# Side-chain changes in a nanobody designed against an Mth938-like protein

The target was a bacterial Mth938-like domain-containing protein, and the sequence used may represent one domain of it. The site comprised a helix near its C-terminus, neighbouring strands and loops, and its N-terminal segment.

Target sequence: MILSEDHSDATYQIQSVSAQAIKINNKTYSHSLIISPEKLIPDWHPTSLDTLTDEDLLLFLAFNTDIILLGTGARSIIPPTKKLACLLEKQFHIECMNTAAACRTYTLLISEGRKVVAGLII

Starting binder, a 118-residue nanobody (VHH): EVQLVESGGGLVQPGGSLTLSCAASGFSISGYTLAWYRQAPGKKRELVAGVEDDGAIYYMDSVKGRFTISRDNAKNSVYLQMNSLRAEDTAVYYCAALDVGGNFKLYWGQGTLVTVSS

Folding the sequences together gives this model.
Amino acid sequence: MILSEDHSDATYQIQSVSAQAIKINNKTYSHSLIISPEKLIPDWHPTSLDTLTDEDLLLFLAFNTDIILLGTGARSIIPPTKKLACLLEKQFHIECMNTAAACRTYTLLISEGRKVVAGLII
Amino acid sequence: EVQLVESGGGLVQPGGSLTLSCAASGFSISGYTLAWYRQAPGKKRELVAGVEDDGAIYYMDSVKGRFTISRDNAKNSVYLQMNSLRAEDTAVYYCAALDVGGNFKLYWGQGTLVTVSS
């Protein structure tokens, strides 16, 4: 029996993840990025949770999404509430996890057609 | 041959319980993210629950506290315990496996029907 593969309609799909790089649509990115089903921003400013600014977070508002994923790098880090305040005050749903977990969660959500954006710190 | 085979679906009364099982063959679920999705008649497929290889778990809000996902890597299986079932839980339930260590492909089973009706 042949196992059916899901063929998501999303334009931007993650193909692999390592500690230093993320492969998307046959191209490898070695720096932080924002991905959604319809748009990729390959040059996102933060290099760690410590360098993440309100300006970086507010980029997510340009995406029409149901959920925001924040990949915090190699380790799962729960940012202080104050760090995320600009989004939480606007009542956006944001989930924080390590970057590999964010890539997995992104892939599960796009497979159901969810409007999701992920900011992935590398 | 890579397969995911669901079982345990059936007819159950509201308030009842069912356990769904999904057995994988042709690959080890070790290193995979496992998930259950469901598709109710006339609706799009939706993610119900997921479990990572490290034990991290996700549930949709409407099933939190009623459903429990678990995995048994030694038996190459993933389970969904469904308690306090409601009519709106009626759907075909699909097992899925995400190859997180490889090509990030999501593999699907054929589904098992759960009907919640008096």

All structures and effects on binding were computed rather than measured, and may be mistaken. Numbering is sequential along each chain and follows no antibody scheme.

In the starting model, the nanobody's third complementarity-determining region (CDR3) lay against the target's helix, the strand around Ser16 and the N-terminal segment, with further contacts from CDR2 and the framework. Each candidate was compared with the baseline, meaning the best design up to that point.

## CDR3 at the helix, strand and N-terminal segment

F104T, in CDR3, reduced predicted binding. Binder Phe104 had rested against target Ile14 to Val17 and against Cys103, Arg104 and Thr107 of the helix. With threonine, the complex could not be modelled reliably. A small polar side chain was probably unable to cover the surface that the ring had spanned.

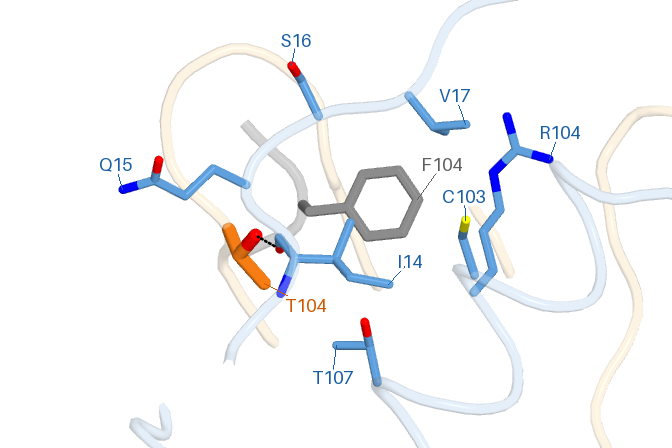
F104T near target Ile14 to Val17, Cys103, Arg104 and Thr107, with the old side chain in gray, the new one in orange and target residues in blue. Only one of the repeated predictions is pictured each time, with dashes for its possible hydrogen bonds; some don't hold up in repeat predictions, and the text doesn't count them.

Predicted affinity increased with F27W/F104W, which became the baseline. Binder position 27, in CDR1, made no consistent target contact with either side chain. Trp104 met the same target residues as phenylalanine had, and framework Trp108 gained a hydrogen bond to target Asp6. The larger indole may have filled the space between strand and helix more fully, although the two changes were not tested separately.

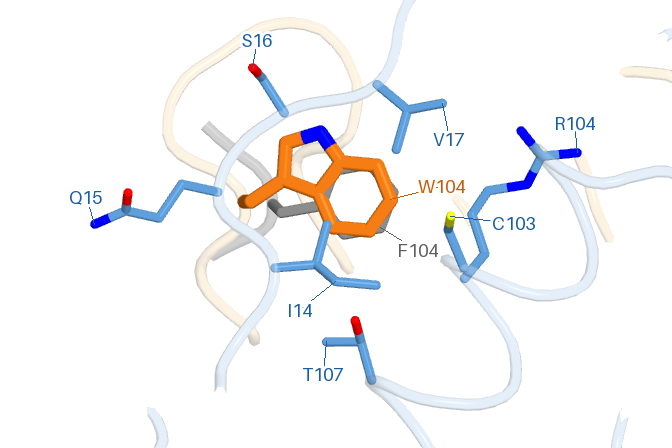
F104W among target Ile14 to Val17, Cys103, Arg104 and Thr107.

The CDR3 candidate L106S was much less likely to bind, by the model. Binder Leu106 had formed a backbone-to-backbone hydrogen bond with target Asp6, and the serine variant had no dependable placement. Serine can make the same backbone bond, so that contact did not explain the result. Leucine may have shielded the bond from water or supported the loop's shape.

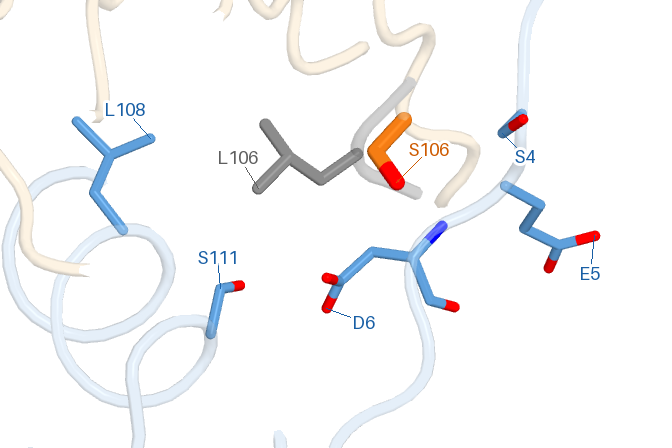
L106S, superimposed on the earlier pose, with target Ser4, Glu5, Asp6, Leu108 and Ser111.

## CDR2 beside the helix

Y58F, in CDR2, greatly improved predicted binding and was carried forward. Binder Tyr58 had touched target Thr105, whereas Phe58 also reached Glu95. The framework gained contacts too: Tyr37 hydrogen-bonded to target Ser111, Glu46 formed a salt bridge with target Arg114, and Met60 met target Leu109. The bond from binder Trp108 to target Asp6 was lost. Burying an unpaired hydroxyl is costly, so its removal may have let this face of the nanobody settle closer.

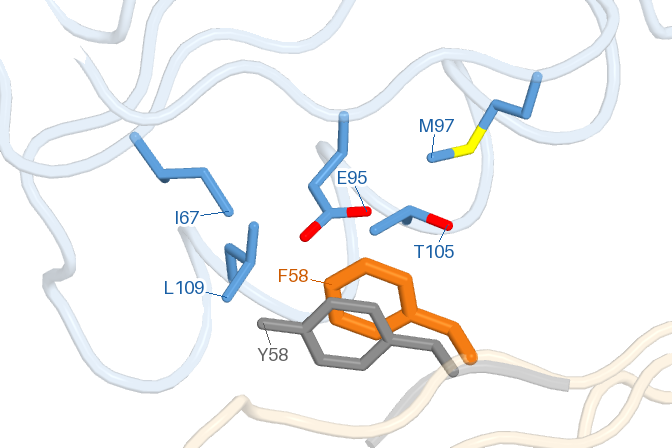
Y58F with target Ile67, Glu95, Met97, Thr105 and Leu109.

## The aromatic and charged contacts of CDR3

With W104G, predicted affinity decreased. In place of the broad contact made by binder Trp104, glycine only grazed target Ile14, Gln15 and Thr107. Binder Glu52 gained a contact with target Ala101, but this apparently did not make up for the surface no longer buried by the indole.

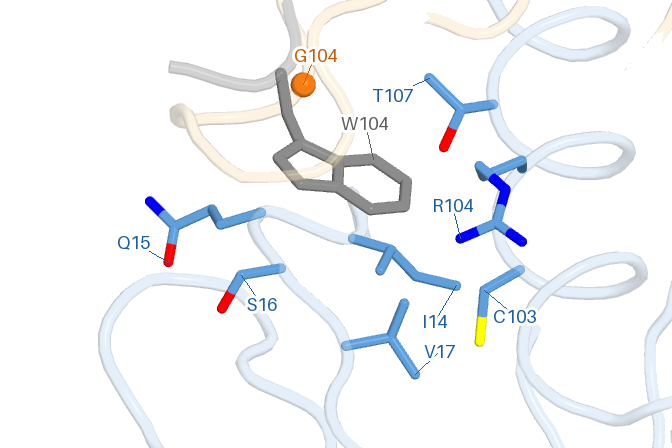
W104G beside target Ile14 to Val17, Cys103, Arg104 and Thr107.

W104H reduced predicted binding sharply. Histidine hydrogen-bonded to target Thr107 and, through its backbone, to Gln15, but did not reach Ser16 or Val17. Elsewhere, binder Thr33 gained a hydrogen bond to target Arg104, while binder Trp108 lost its backbone bond to target Ser4. Because histidine fared worse than glycine, size alone could not account for the loss. A polar ring may have been poorly suited to this partly nonpolar surface despite the added bonds.

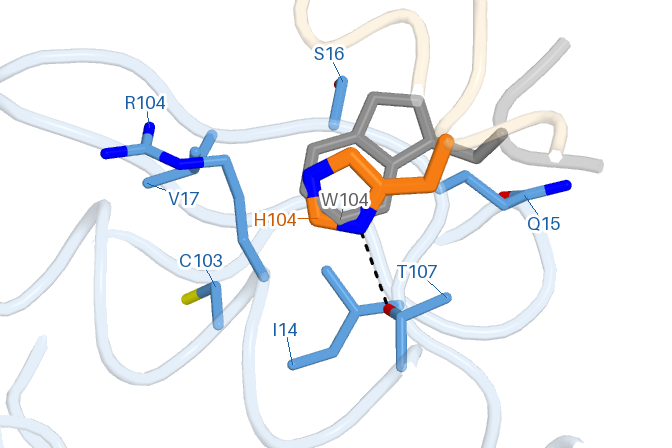
W104H with target Ile14 to Val17, Cys103, Arg104 and Thr107.

A large decrease in predicted affinity followed K105L. Binder Lys105, in CDR3, had lain along target Glu5 and formed a salt bridge with it, and the model found no convincing arrangement for the variant. Leucine offers hydrocarbon bulk without charge, which suggested that the ion pair helped hold the target's N-terminal segment.

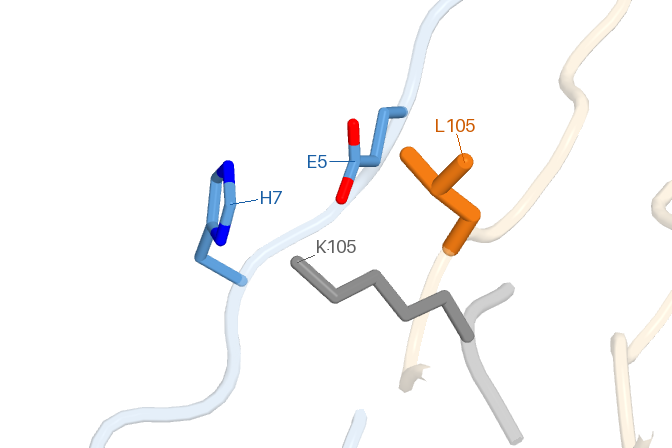
K105L, overlaid on the earlier pose, near target Glu5 and His7.

W104P/Y107H, both in CDR3, made the nanobody far less likely to bind, by the model. Binder Trp104 had bridged the strand and helix, and Tyr107 had leaned on target Leu3 and Glu5. The new complex was too uncertain for contacts to be assigned. Proline removed the indole and constrained the backbone, while histidine supplied a smaller ring than tyrosine; either or both could have been responsible.

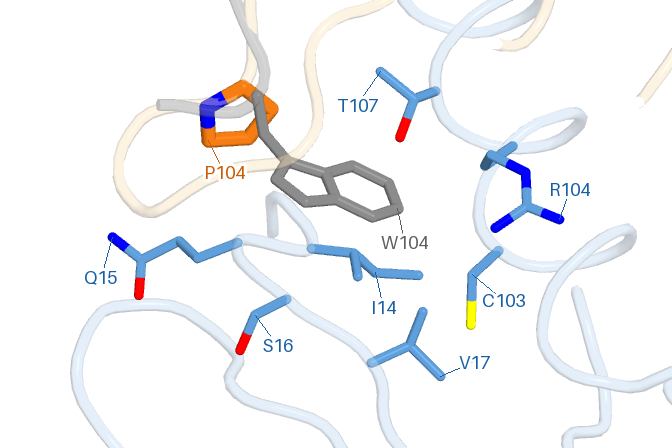
W104P amid target Ile14 to Val17, Cys103, Arg104 and Thr107.

## Salt bridges and their neighbours in CDR2 and CDR3

Predicted binding was reduced by the CDR2 pair E52D/F58S. Binder Asp52 preserved the salt bridge that glutamate had made with target Arg104, but Ser58 gave up the contacts with target Glu95 and Thr105. In the framework, Tyr37 lost target Ser111 and Glu112, and Glu46 lost its salt bridge, although binder Leu106 and Trp108 gained contacts with target Asp6. The missing ring seemed the likelier cause, but neither change was isolated.

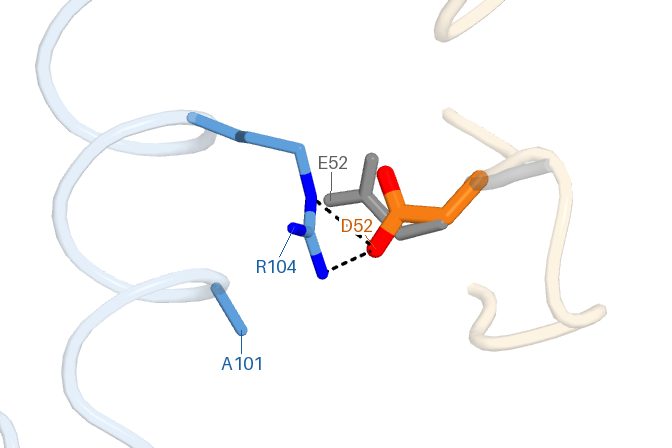
E52D next to target Ala101 and Arg104.

For G102H/K105D, in CDR3, predicted affinity decreased steeply. Binder position 102 only brushed target Gln15, before and after. Asp105 had no steady partner where lysine had paired with target Glu5, and framework contacts with target Leu3, Leu109 and Glu112 disappeared. Repulsion between the two carboxylates would be consistent with the result for K105L, though the histidine may also have contributed.

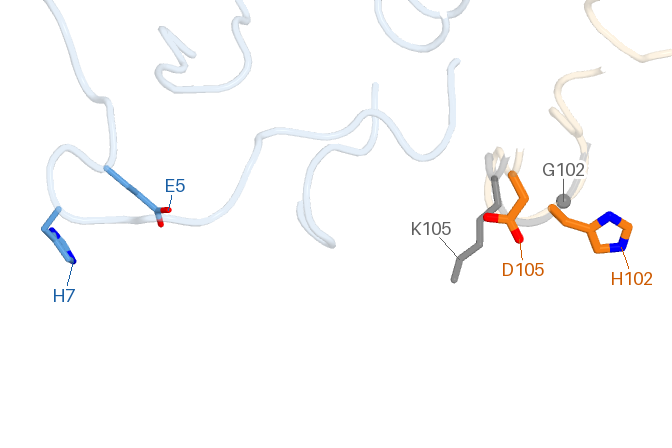
G102H/K105D with target Glu5 and His7.

The model rated F58S/K105Y much less likely to bind. The changes removed both the CDR2 ring that had met target Glu95 and Thr105 and the CDR3 charge that had paired with target Glu5. No trustworthy binding geometry emerged. Separate parts of the interface were plausibly weakened together, in unknown proportions.

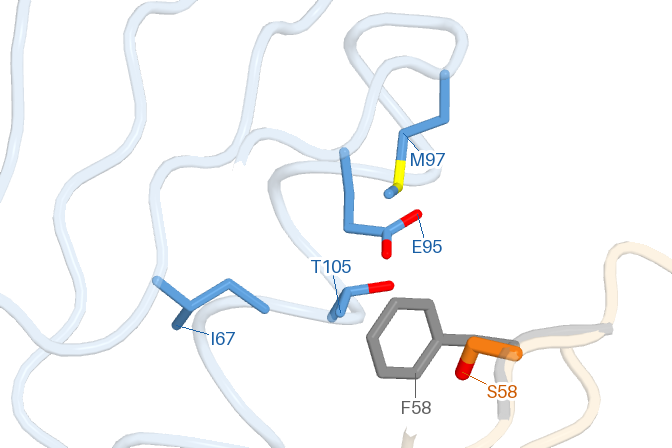
F58S, placed on the earlier pose, with target Ile67, Glu95, Met97 and Thr105.

G102S left predicted binding essentially unchanged, and glycine was retained. Like glycine, binder Ser102 made only marginal contact with target Gln15. Binder Met60 gained a contact with target Ile67, while binder Tyr37 lost its hydrogen bond to target Ser111. This part of CDR3 appeared peripheral enough to accept a small side chain.

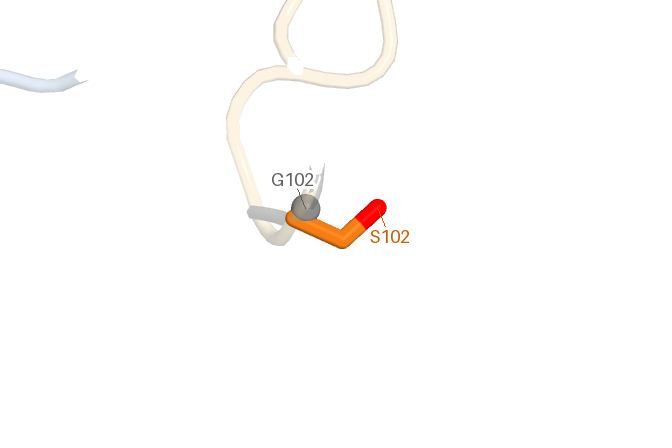
G102S, with no target residue near enough to be drawn.

## The binder loops along the target helix

W27F/E52I improved predicted binding and became the baseline. Restoring phenylalanine in CDR1 removed only a glancing contact with target Leu3. In CDR2, Ile52 still lay against target Arg104, and the neighbouring binder Asp53 took over the salt bridge. Binder Thr33 gained a contact with target Leu108 as binder Leu98 lost one. Isoleucine may have suited the arginine's hydrocarbon stem while aspartate satisfied its charge, although the gain could not be assigned to one change.

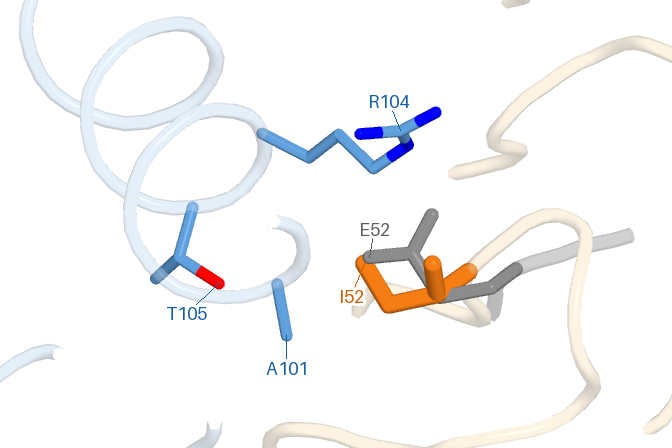
E52I with target Ala101, Arg104 and Thr105.

Against this baseline, I52Q/W104Y markedly decreased predicted affinity. Binder Gln52 touched target Ala101 as well as Arg104, but Tyr104 lacked the indole's contact with target Cys103, and binder Thr33 lost target Leu108. These modest differences did not fully explain so large an effect. One possibility was that the new amide, the new hydroxyl or both were partly buried without partners.

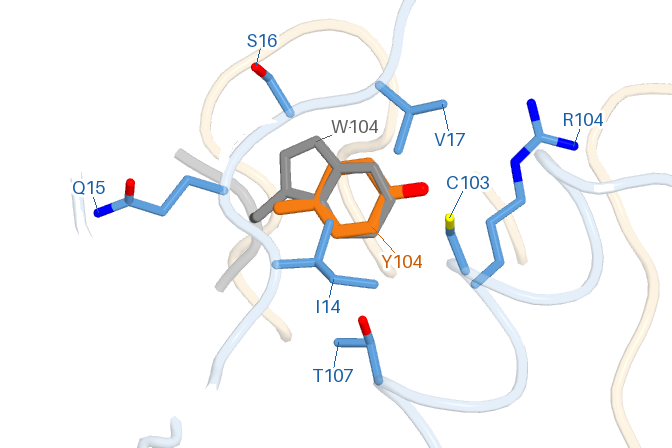
W104Y alongside target Ile14 to Val17, Cys103, Arg104 and Thr107.

The CDR3 candidate V100I/W104F was less likely to bind, according to the model. Binder Ile100 contacted target Arg104 as valine had, whereas Phe104 no longer reached target Val17. Binder Ile52 gained a contact with target Ala101. The result agreed with a preference for tryptophan over phenylalanine, although both comparisons of those residues involved a second change.

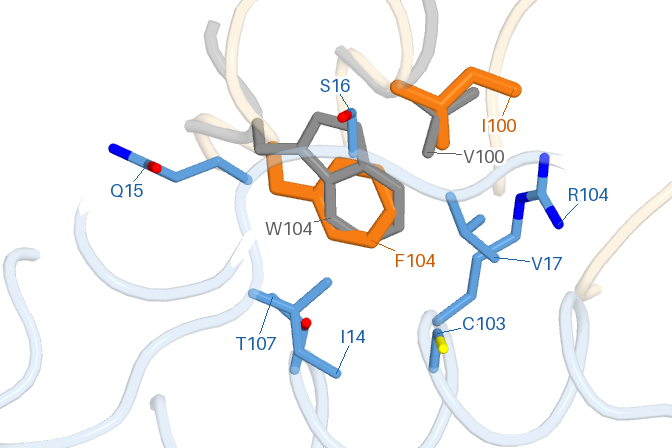
V100I/W104F with target Ile14 to Val17, Cys103, Arg104 and Thr107.

Predicted binding was greatly reduced with T33S/L106K. Binder Thr33, in CDR1, had rested on target Leu108, and Leu106, in CDR3, had lightly touched target Ser4, Asp6, Leu108 and Ser111. The variant's position on the target was unresolved. Together with L106S, this suggested that binder position 106 tolerated polar side chains poorly, though the loss of the threonine methyl group may also have mattered.

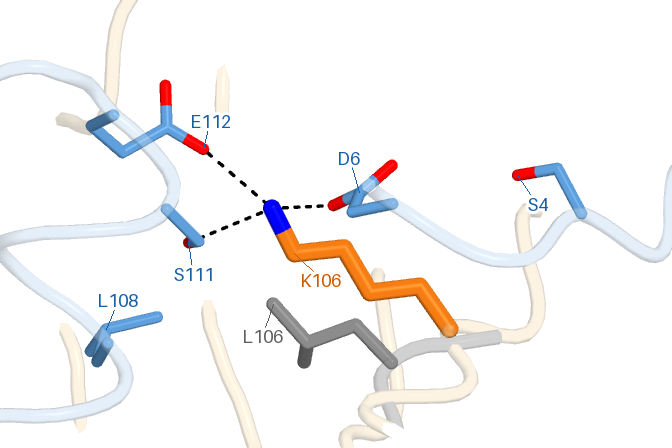
L106K near target Ser4, Asp6, Leu108, Ser111 and Glu112.

## The interface as a whole

The best design was the baseline produced by W27F/E52I. It differed from the start by E52I/Y58F/F104W, position 27 having returned to phenylalanine. Its predicted binding was much improved over the start, and its interface was modelled with confidence.

Final sequence: EVQLVESGGGLVQPGGSLTLSCAASGFSISGYTLAWYRQAPGKKRELVAGVIDDGAIFYMDSVKGRFTISRDNAKNSVYLQMNSLRAEDTAVYYCAALDVGGNWKLYWGQGTLVTVSS

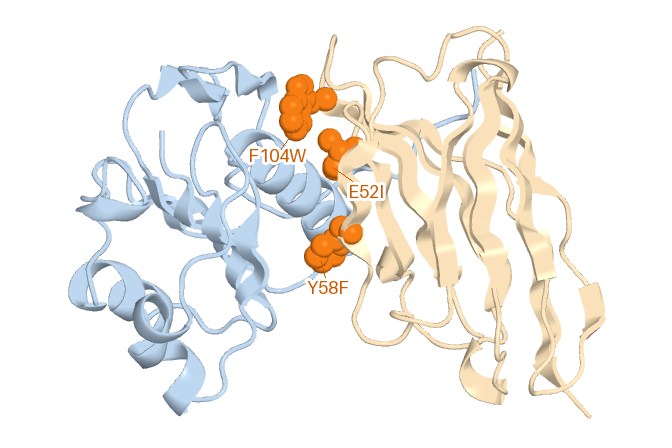
The whole final complex, with the target in pale blue, the binder in pale orange and the side chains changed by E52I/Y58F/F104W as orange spheres.

The predictions favored two aromatic anchors on the binder: tryptophan at 104, between the target's Ile14 to Val17 stretch and its helix, and phenylalanine at 58, against target Glu95, Met97 and Thr105. Around target Arg104, the preferred design combined nonpolar binder Ile52, Leu98 and Val100 with acidic Asp53. Binder Thr33, Ala35, Tyr37 and Leu47 covered target Leu108, while binder Glu46 and Lys64 formed salt bridges with target Arg114 and Glu95, respectively. Most of these supporting positions were never varied.

The predictions also favored keeping the positive charge of binder Lys105 and the nonpolar side chain of Leu106. Neither was among the main contacts in the final model, yet every candidate that replaced either had much lower predicted affinity. Also disfavored were small residues, proline or more polar rings at binder position 104, and hydroxyl-bearing side chains at 58, though several were tested only in pairs. Overall, the models preferred broad nonpolar contact bordered by complementary charges, and extra hydrogen bonds did not appear to substitute for it.